# Designing a nanobody against a dTTP/UTP pyrophosphatase

The target is a dTTP/UTP pyrophosphatase from Bacteroidota, an enzyme that hydrolyzes nucleoside triphosphates.

Target sequence: MKTILTNKKIILGSKSPRRQELLKGLDIDFEIRTKDVNEDFPAELPDNKVASFLAEKKATAFKEDLNQNELLITSDTTVLINNKVLNKPANKIEAISMLKMLSGNVHHVISGVCIMDHHKKVVFDDITEVHFKHLSDDEISHYIDKYQPFDKAGSYGVQEWIGYAAVYKLVGSFYTVMGLPVHKVYETLKNW

The binder is a nanobody of 123 residues. Both chains are numbered sequentially, so the nanobody's positions follow no antibody numbering scheme.

Starting nanobody: QVQLVETGGGLVQAGGSLRLSCAASGSISSIQATGWFRQAPGKEREFVATISWSGDDTYYADSVKGRFTISRDNGKNMVYLQMHSLKPEDTAIYYCAADYISGVIDDESYSYWGQGTQVTVSS

Predicted structure:
């Protein structure tokens, strides 16, 4: 399974506990290393490219710090609805607004990945279509007050109460919605 | 707002060489990668090679690795595909493509495309 990577030290370039757990699910050893990278992107960038663009941008920031035997994985996740990118909410008012927009609607979650060593860089993404039931104002307030989803694009985590209560259909990988398309990460590592 | 124009296609005998050129113009300041794709009659368009705008990162499809070289002339906004040891299987329309993201190999991910140039390799 991991024979082509037995002499590589895998580095996850993410603070996200969700991505750490997802990568652990592949039964691989890795270290966590982070760098602060601004999340600006060009105005002309299509919305469906934001996640992979930012994943590549994060990876590039590590380029001079990677050792010869290190392989870096970076990722970014965007939530798209009605041709609009939903970022992390700045406060509760924004979080409520985002969840009202998602409520009773279909949206897309895109997770972009960059995998890089000194010799090779591959960038890809994965898209999952997410179907939400209607959420009442009380349900939205309950979720935000209890789960504090301010670190999450679109103001929610699918693995939390809102996923149990409101998500009735997924077209694509559940793990892509959580923030890492582990099936594509696995194939990319296997064929490195 | 990005324009890509391919040149250098033509007819060549198996074992021969060709060099394709792609001239980029327009609003190119945000472009981070250019690449070559090809499409044989009745087949899907397939990845051939990509190069970052800096020129530091290149990647090749397995079918062309060792035979084709992608390169860039920064001063002229030109990208080249040098093809050696050509085979009849290399016969296709070759497209230049450009994108905002370096390292992408899927054709659906490239934002801008040229009109293509025909390469025909005779046996």
């Amino acid at each position: 399974m991991k024979t082509i990577l037995t002499n590589k030290k895998i580095i996850l370039g993410s603070k996200s506990p969700r991505r750490q757990e997802l990568l652990k699910g592949l039964d691989i050893d890795f270290e966590i290393r982070t760098k602060d990278v601004n999340e600006d992107f060009p105005a002309e960038l299509p919305d469906n490219k934001v996640a992979s663009f930012l994943a590549e941008k994060k990876a590039t920031a590590f380029k001079e710090d990677l050792n010869q035997n290190e392989l870096l994985i970076t990722s970014d996740t965007t939530v798209l609805i009605n041709n609009k990118v939903l970022n992390k909410p700045a406060n509760k008012i924004e979080a409520i607004s985002m969840l009202k927009m998602l409520s009773g609607n279909v949206h897309h979650v895109i997770s972009g990945v960059c995998i890089m060593d000194h010799h090779k860089k591959v960038v890809f993404d994965d898209i999952t279509e997410v179907h939400f039931k209607h959420l009442s104002d009380d349900e939205i307030s309950h979720y935000i007050d209890k789960y504090q989803p301010f670190d999450k694009a679109g103001s929610y985590g699918v693995q939390e109460w809102i996923g149990y209560a409101a998500v009735y259909k997924l077209v694509g990988s559940f793990y892509t919605v959580m923030g890492l398309p582990v099936h594509k990460v696995y194939e990319t590592l296997k064929n490195w | 707002q990005v324009q890509l124009v391919e040149t250098g296609g033509g007819l060549v005998q198996a074992g021969g060489s060709l060099r394709l050129s792609c001239a980029a113009s327009g609003s190119i300041s945000s472009i981070q990668a250019t690449g070559w794709f090809r499409q044989a009659p009745g087949k899907e368009r397939e990845f051939v090679a990509t190069i970052s705008w800096s020129g530091d990162d290149t990647y090749y499809a397995d079918s062309v690795k060792g035979r084709f070289t992608i390169s860039r002339d920064n001063g002229k906004n030109m990208v080249y595909l040098q093809m050696h040891s050509l085979k009849p299987e290399d016969t296709a329309i070759y497209y230049c493509a450009a994108d905002y993201i370096s390292g992408v190999i899927d054709d659906e991910s490239y934002s801008y495309w040229g009109q293509g140039t025909q390469v025909t390799v005779s046996s």

The site spans a target loop (P42 to P46), a helical face (K49 to K63) and a strand around V123. The binder initially meets it mostly through CDR3, its third antigen-binding loop, with help from S30 in CDR1 and D57 in CDR2.

All structures and effects on binding described here are computed predictions, not laboratory measurements. Each design is built on, and compared with, the baseline, meaning the best design so far. Substitutions are always in the binder.

## Y100W + S109N

What happens when CDR3 takes a larger ring and an amide?

Prediction: The design is expected to bind more weakly. Y100 packs against the target's E44, L45 and P46, and the backbone of S109 hydrogen-bonds to target K49. The variant has no reliable pose. Tryptophan may fit the target loop poorly, but neither substitution is tested alone.

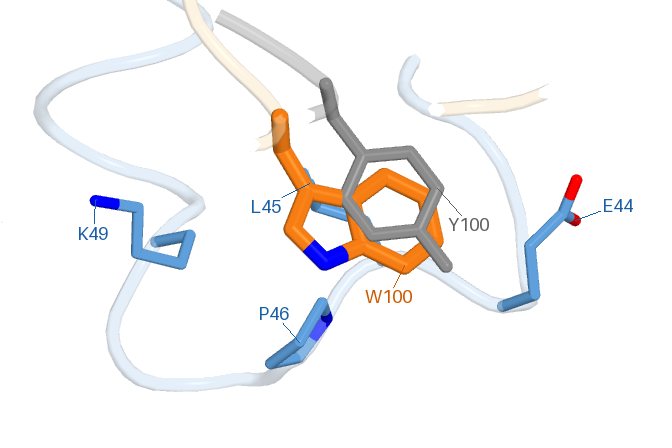
Y100W beside target E44, L45, P46 and K49, with the old side chain gray, the new one orange and target residues blue. These views use one predicted model apiece and draw its polar contacts as dashes; the text counts only contacts that most of the models share.

## S30N + D99W + Y100F + G103L

How does a more hydrophobic CDR3 fare alongside an amide in CDR1?

Prediction: It is strongly disfavored by the calculation, and its placement is uncertain. Tryptophan cannot reproduce the salt bridge from D99 to target K49. Leucine adds bulk at G103, whose backbone pairs with target V123. Either could hurt, as could the other substitutions.

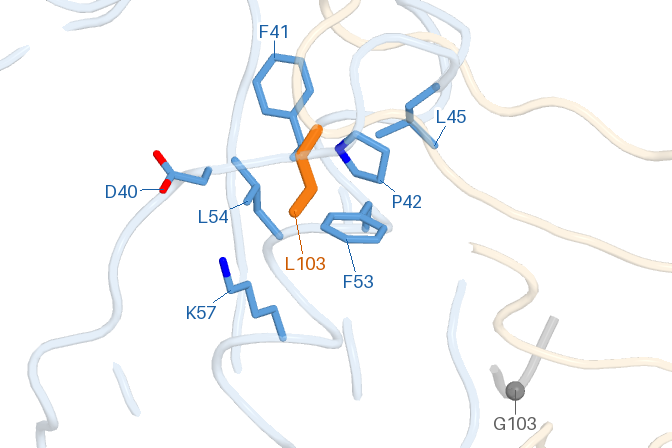
G103L overlaid on the baseline pose, near target F41, P42, L45, F53 and L54.

## V104I

Does one extra carbon in CDR3 matter?

Prediction: The design is predicted to bind more tightly and becomes the baseline. Valine and isoleucine both pack against target V123. With the partner unchanged, the likely explanation is that the longer side chain covers this nonpolar spot more fully.

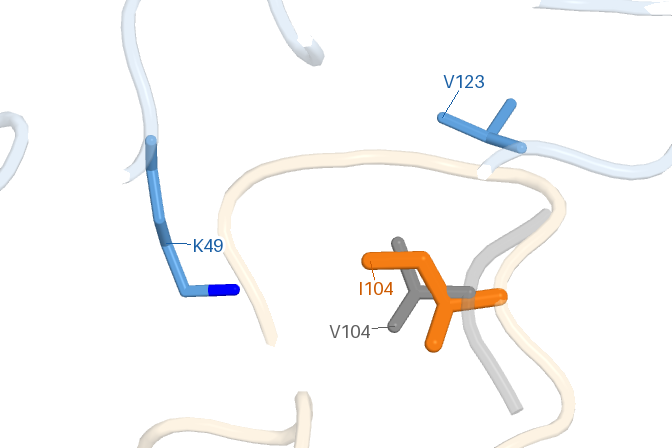
V104I with target K49 and V123.

## S30H + I101L + S102N + S109Q

What follows from a leucine and new polar side chains?

Prediction: The predicted effect is strongly negative. At the start, I101 nestles among the target's K49, S52, F53, E56 and V123, while S30 and S102 hydrogen-bond to target E44 and K121, respectively. The variant cannot be placed reliably, and no single cause stands out.

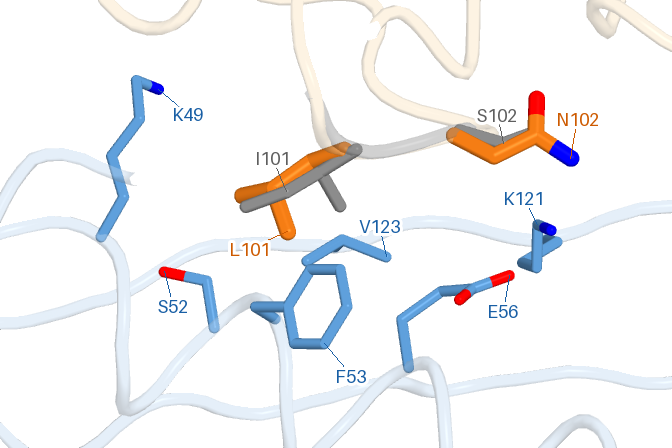
I101L + S102N overlaid on the baseline pose, near target S52, F53, E56, K121 and V123.

## Y100R

Can arginine stand in for this tyrosine?

Prediction: Y100R is predicted to impair binding severely. The tyrosine rests on target L45 and P46, whereas the arginine variant finds no dependable pose. Those nonpolar residues probably suit a flat ring better than a flexible, charged chain, even with the target's acidic E44 nearby.

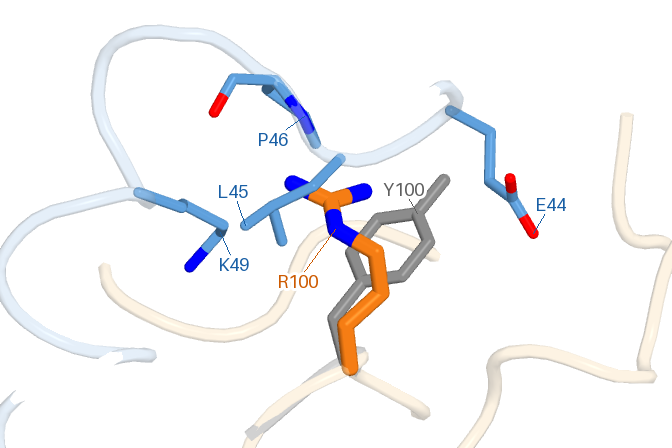
Y100R overlaid on the baseline pose, beside target E44, L45, P46 and K49.

## A33S + D106P + E108D + S109M

What comes of reworking the later part of CDR3, plus one CDR1 position?

Prediction: The design is far superior by the score, and all its substitutions join the baseline. D106 has no lasting contact, but P106 packs against target F124. M109 keeps the backbone hydrogen bond to target K49 and also reaches target F124 and D125. Positions 33 and 108 make no stable contact before or after.

Elsewhere, the backbone of I104 pairs with target K121, and S102 gains hydrogen bonds to target E56. D57 loses a salt bridge to target K121, and I101 leaves target K49 and E56. Covering the aromatic F124 plausibly drives the gain, though no substitution is isolated.

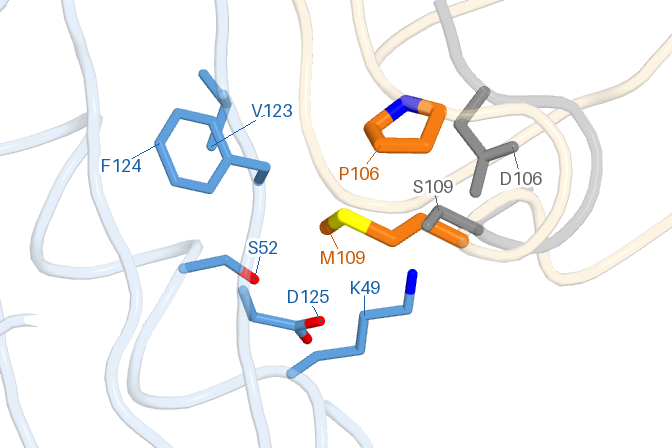
S109M + D106P with target K49, S52, V123, F124 and D125.

## S30Y + D57Y + Y59L + Y110D

What if tyrosines are added at some positions and removed at others?

Prediction: Binding is expected to be much weaker, and no trustworthy pose emerges. In the baseline, S30 hydrogen-bonds to target E44, D57 forms a salt bridge with target K63, Y59 leans on target K120, and Y110 only grazes target K49. Losing the charge pair is one possible cause among several.

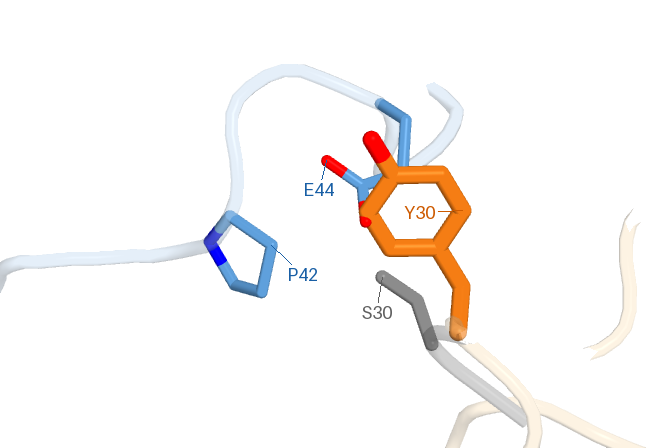
S30Y overlaid on the baseline pose, near target P42 and E44.

## I104V + M109E

How does a shorter side chain combine with a new acid?

Prediction: The score is essentially unchanged, and the baseline stays. V104 keeps the backbone pairing with target K121 and V123 but loses isoleucine's packing on target K120 and V122. E109 retains methionine's contacts and hydrogen-bonds to the backbone of target D125, at the price of bringing like charges together. With S30 also reaching target P42 and G103 bonding to target E56, gains and losses may cancel.

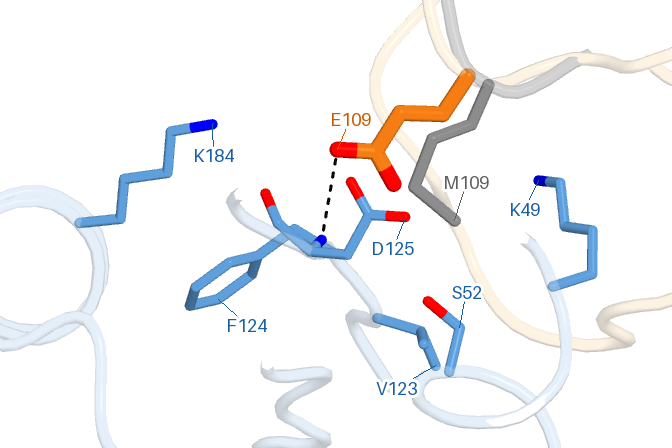
M109E with target K49, F124, D125 and K184.

## S30R + Y59Q + I101W + I105F

What do bigger side chains do, together with a glutamine in CDR2?

Prediction: The calculation heavily disfavors them and yields no reliable pose. I101 sits against target S52, F53 and V123, and I105 also touches that valine. Large rings may crowd this area, but the changes to S30, at target E44, and Y59, at target K120, could also contribute.

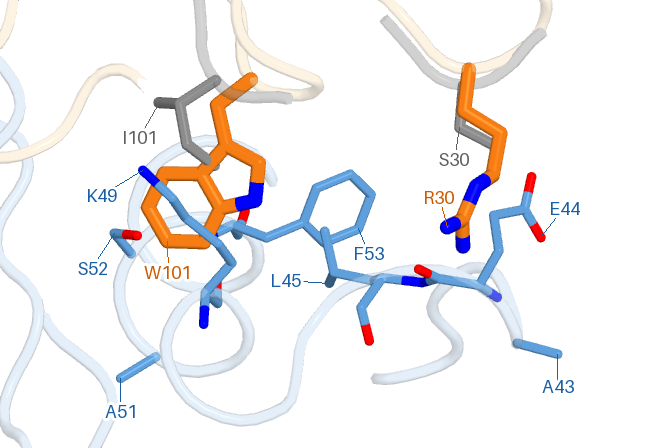
I101W + S30R overlaid on the baseline pose, near target E44, L45, K49, S52 and F53.

## Y100E + I101N + S102N + S111N

What happens when CDR3 becomes more polar?

Prediction: The design is far inferior by the score. The pose shifts, and E100 holds none of tyrosine's contacts with target L45 and P46. N101 keeps target V123 but loses S52 and F53, N102 gives up the hydrogen bonds to target E56 and K121, and position 111 loses its faint touch on target K49. S30 also parts from target E44. Stripping away nonpolar surface probably loosens the whole arrangement.

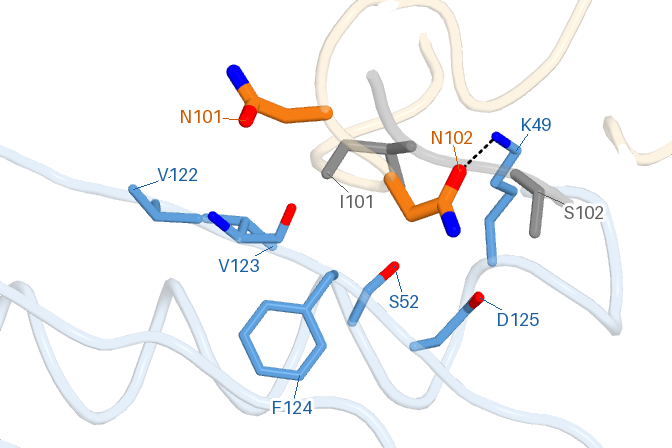
I101N + S102N near target S52, V123 and F124, with the old binder overlaid on the new pose.

## I101T

How does a smaller branched side chain with a hydroxyl compare?

Prediction: The predicted effect is neutral, so isoleucine remains. T101 still packs against target S52 and V123, but no longer F53, and I105 loses target V123. Meanwhile S30 reaches target P42, and Y59 hydrogen-bonds to the backbone of target K121. Threonine's similar branching may preserve enough of the fit.

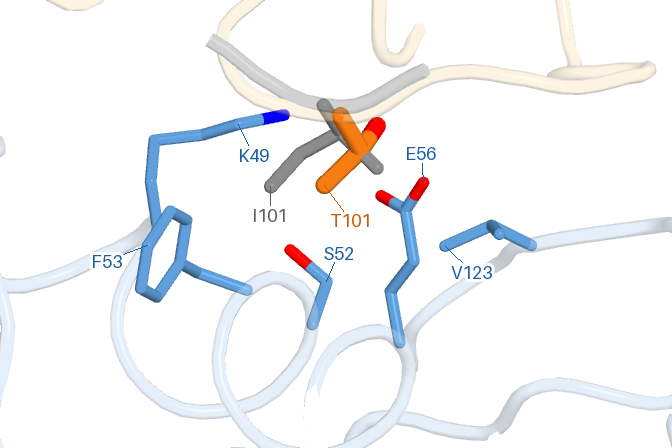
I101T with target K49, S52, F53, E56 and V123.

## S102K + P106Y

What is the effect of a lysine and a tyrosine in CDR3?

Prediction: They are predicted to impair binding greatly, leaving the pose unresolved. S102 hydrogen-bonds to target E56 and K121, and a lysine there might be repelled by K121. Replacing P106, which lies on target F124, may also relax a useful bend. The two effects cannot be separated.

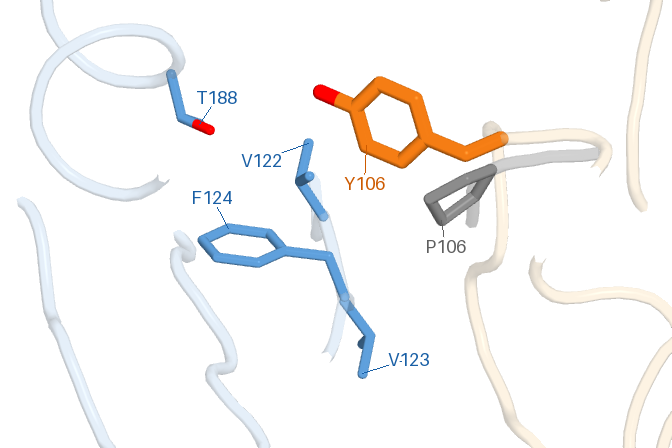
P106Y overlaid on the baseline pose, near target V122, V123, F124 and T188.

## S102F + Y110M

What if a hydrogen-bonding serine becomes aromatic while a tyrosine becomes methionine?

Prediction: The pair is predicted to improve binding and enters the baseline. F102 gives up serine's hydrogen bonds and only brushes target E56, K121 and V123. M110 lacks even tyrosine's slight contact with target K49. Elsewhere, Y59 gains packing on target H119 and I101 regains target E56, while I105 loses target V123. The substituted residues' own contacts do not explain the improvement.

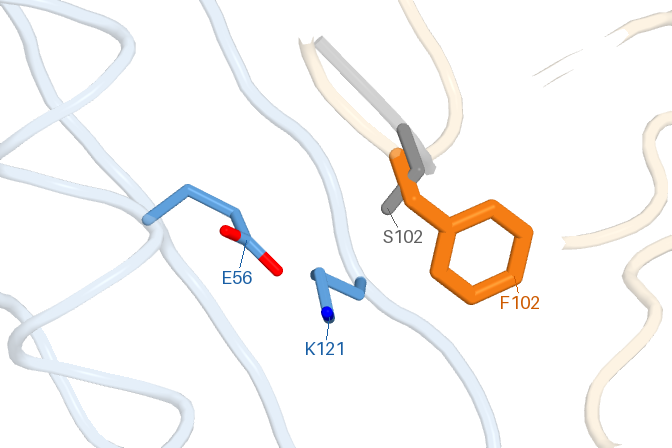
S102F with target E56 and K121.

## Y100N

Can a small, neutral amide serve at position 100?

Prediction: This design is predicted to bind far more weakly. Tyrosine's packing on target L45 and P46 gives way to an uncertain pose. Since arginine fares similarly, and tryptophan appears only in a disfavored design, the size and shape of the tyrosine ring seem to matter.

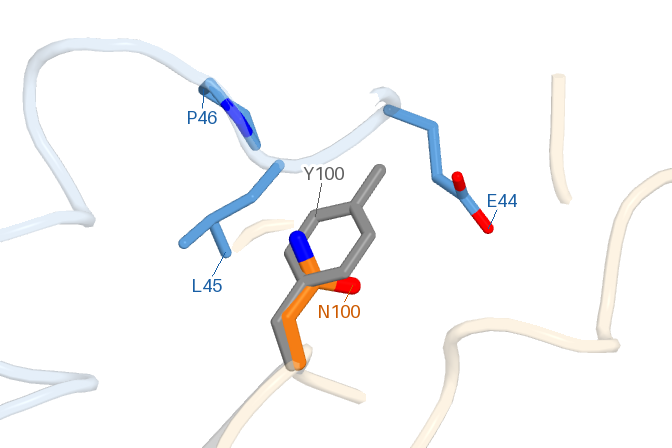
Y100N overlaid on the baseline pose, beside target E44, L45 and P46.

## M109F

How does a ring compare with methionine's flexible chain?

Prediction: M109F is disfavored by the calculation. Both residues bond through their backbone to target K49 and pack on target F124 and D125, so the contacts leave the decline unexplained. A rigid ring may adapt less well than methionine or glutamate, both of which are unbranched near the backbone.

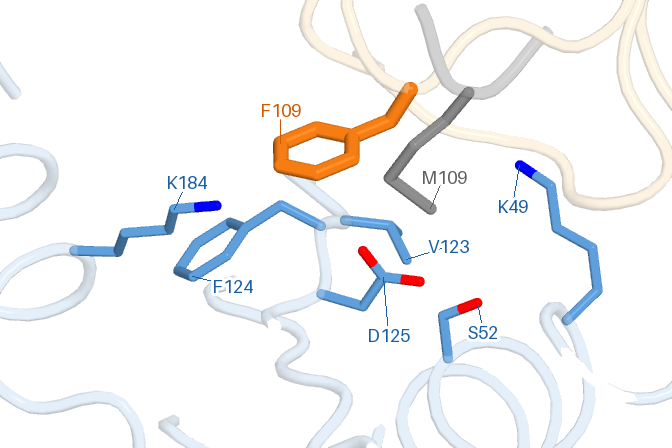
M109F with target K49, V123, F124 and D125.

## S54D + F102S + I104V + M109E

What results from adding acids while restoring serine and valine?

Prediction: The predicted effect is negative, and the baseline is kept. Position 54 has no lasting contact either way. S102 recovers its hydrogen bonds to target E56 and K121, but V104 loses packing on target K120 and V122, and Y59 leaves target H119. E109 again bonds to the backbone of target D125, close to its negative charge. I104V + M109E was neutral earlier, which casts suspicion on F102S or S54D without settling the matter.

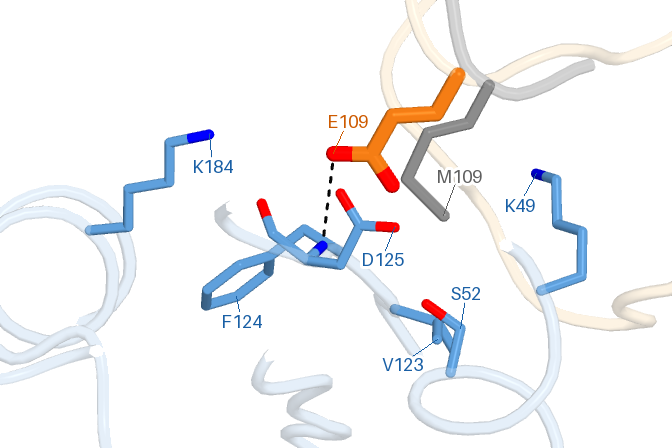
M109E with target K49, S52, F124, D125 and K184.

## I101T + G103I

What happens when position 101 shrinks and position 103 grows?

Prediction: The design scores far below the baseline and has no dependable pose. I101 packs on target S52, F53, E56 and V123, while G103 lies lightly against target K121 and V123. I101T alone was neutral on an earlier baseline, making G103I the likelier cause. Glycine may provide the room or backbone geometry needed beside the strand.

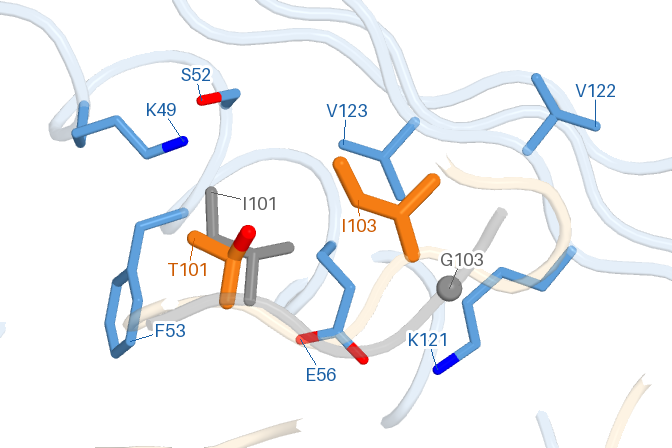
I101T + G103I overlaid on the baseline pose, near target S52, F53, E56, K121 and V123.

## The resulting nanobody

The best design carries A33S + S102F + V104I + D106P + E108D + S109M + Y110M. It is predicted to bind far more tightly than the start, and its modelled interface is confident.

Final sequence: QVQLVETGGGLVQAGGSLRLSCAASGSISSIQSTGWFRQAPGKEREFVATISWSGDDTYYADSVKGRFTISRDNGKNMVYLQMHSLKPEDTAIYYCAADYIFGIIPDDMMSYWGQGTQVTVSS

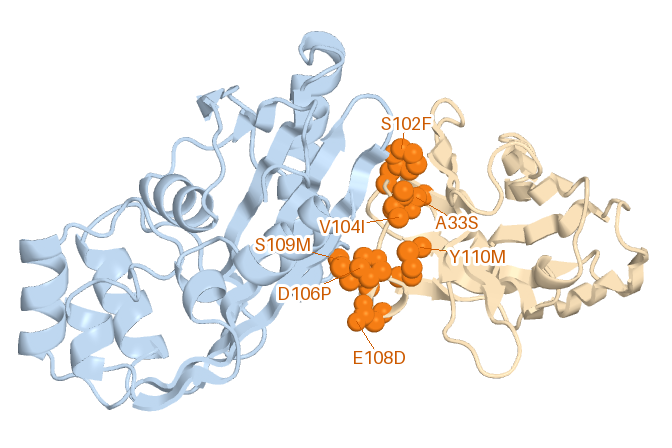
The final complex, with the target pale blue, the binder pale orange and the side chains that differ from the start as orange spheres.

## What this target wants from a binder

The predictions favor a CDR3 that pairs its backbone with the target strand and covers nearby nonpolar surface. I104 does both, bonding to target K121 and V123 and packing on K120 and V122. Y100 supplies a ring for target L45 and P46. I101 fits between the target's helix and strand, where threonine is also tolerated. Compact P106 and flexible M109 cover target F124. Phenylalanine at 102 is favored together with M110, for unclear reasons.

Around this core, the best design keeps D99 and D57 as acidic partners for target K49 and K63, S30 as a hydrogen-bond partner for target E44, and Y59 against target H119 to K121. None of these binder positions is tested alone.

The calculations argue most clearly against arginine or asparagine at 100 and phenylalanine at 109. Less directly, they discourage bulk at G103 and making positions 100 to 102 more polar all at once.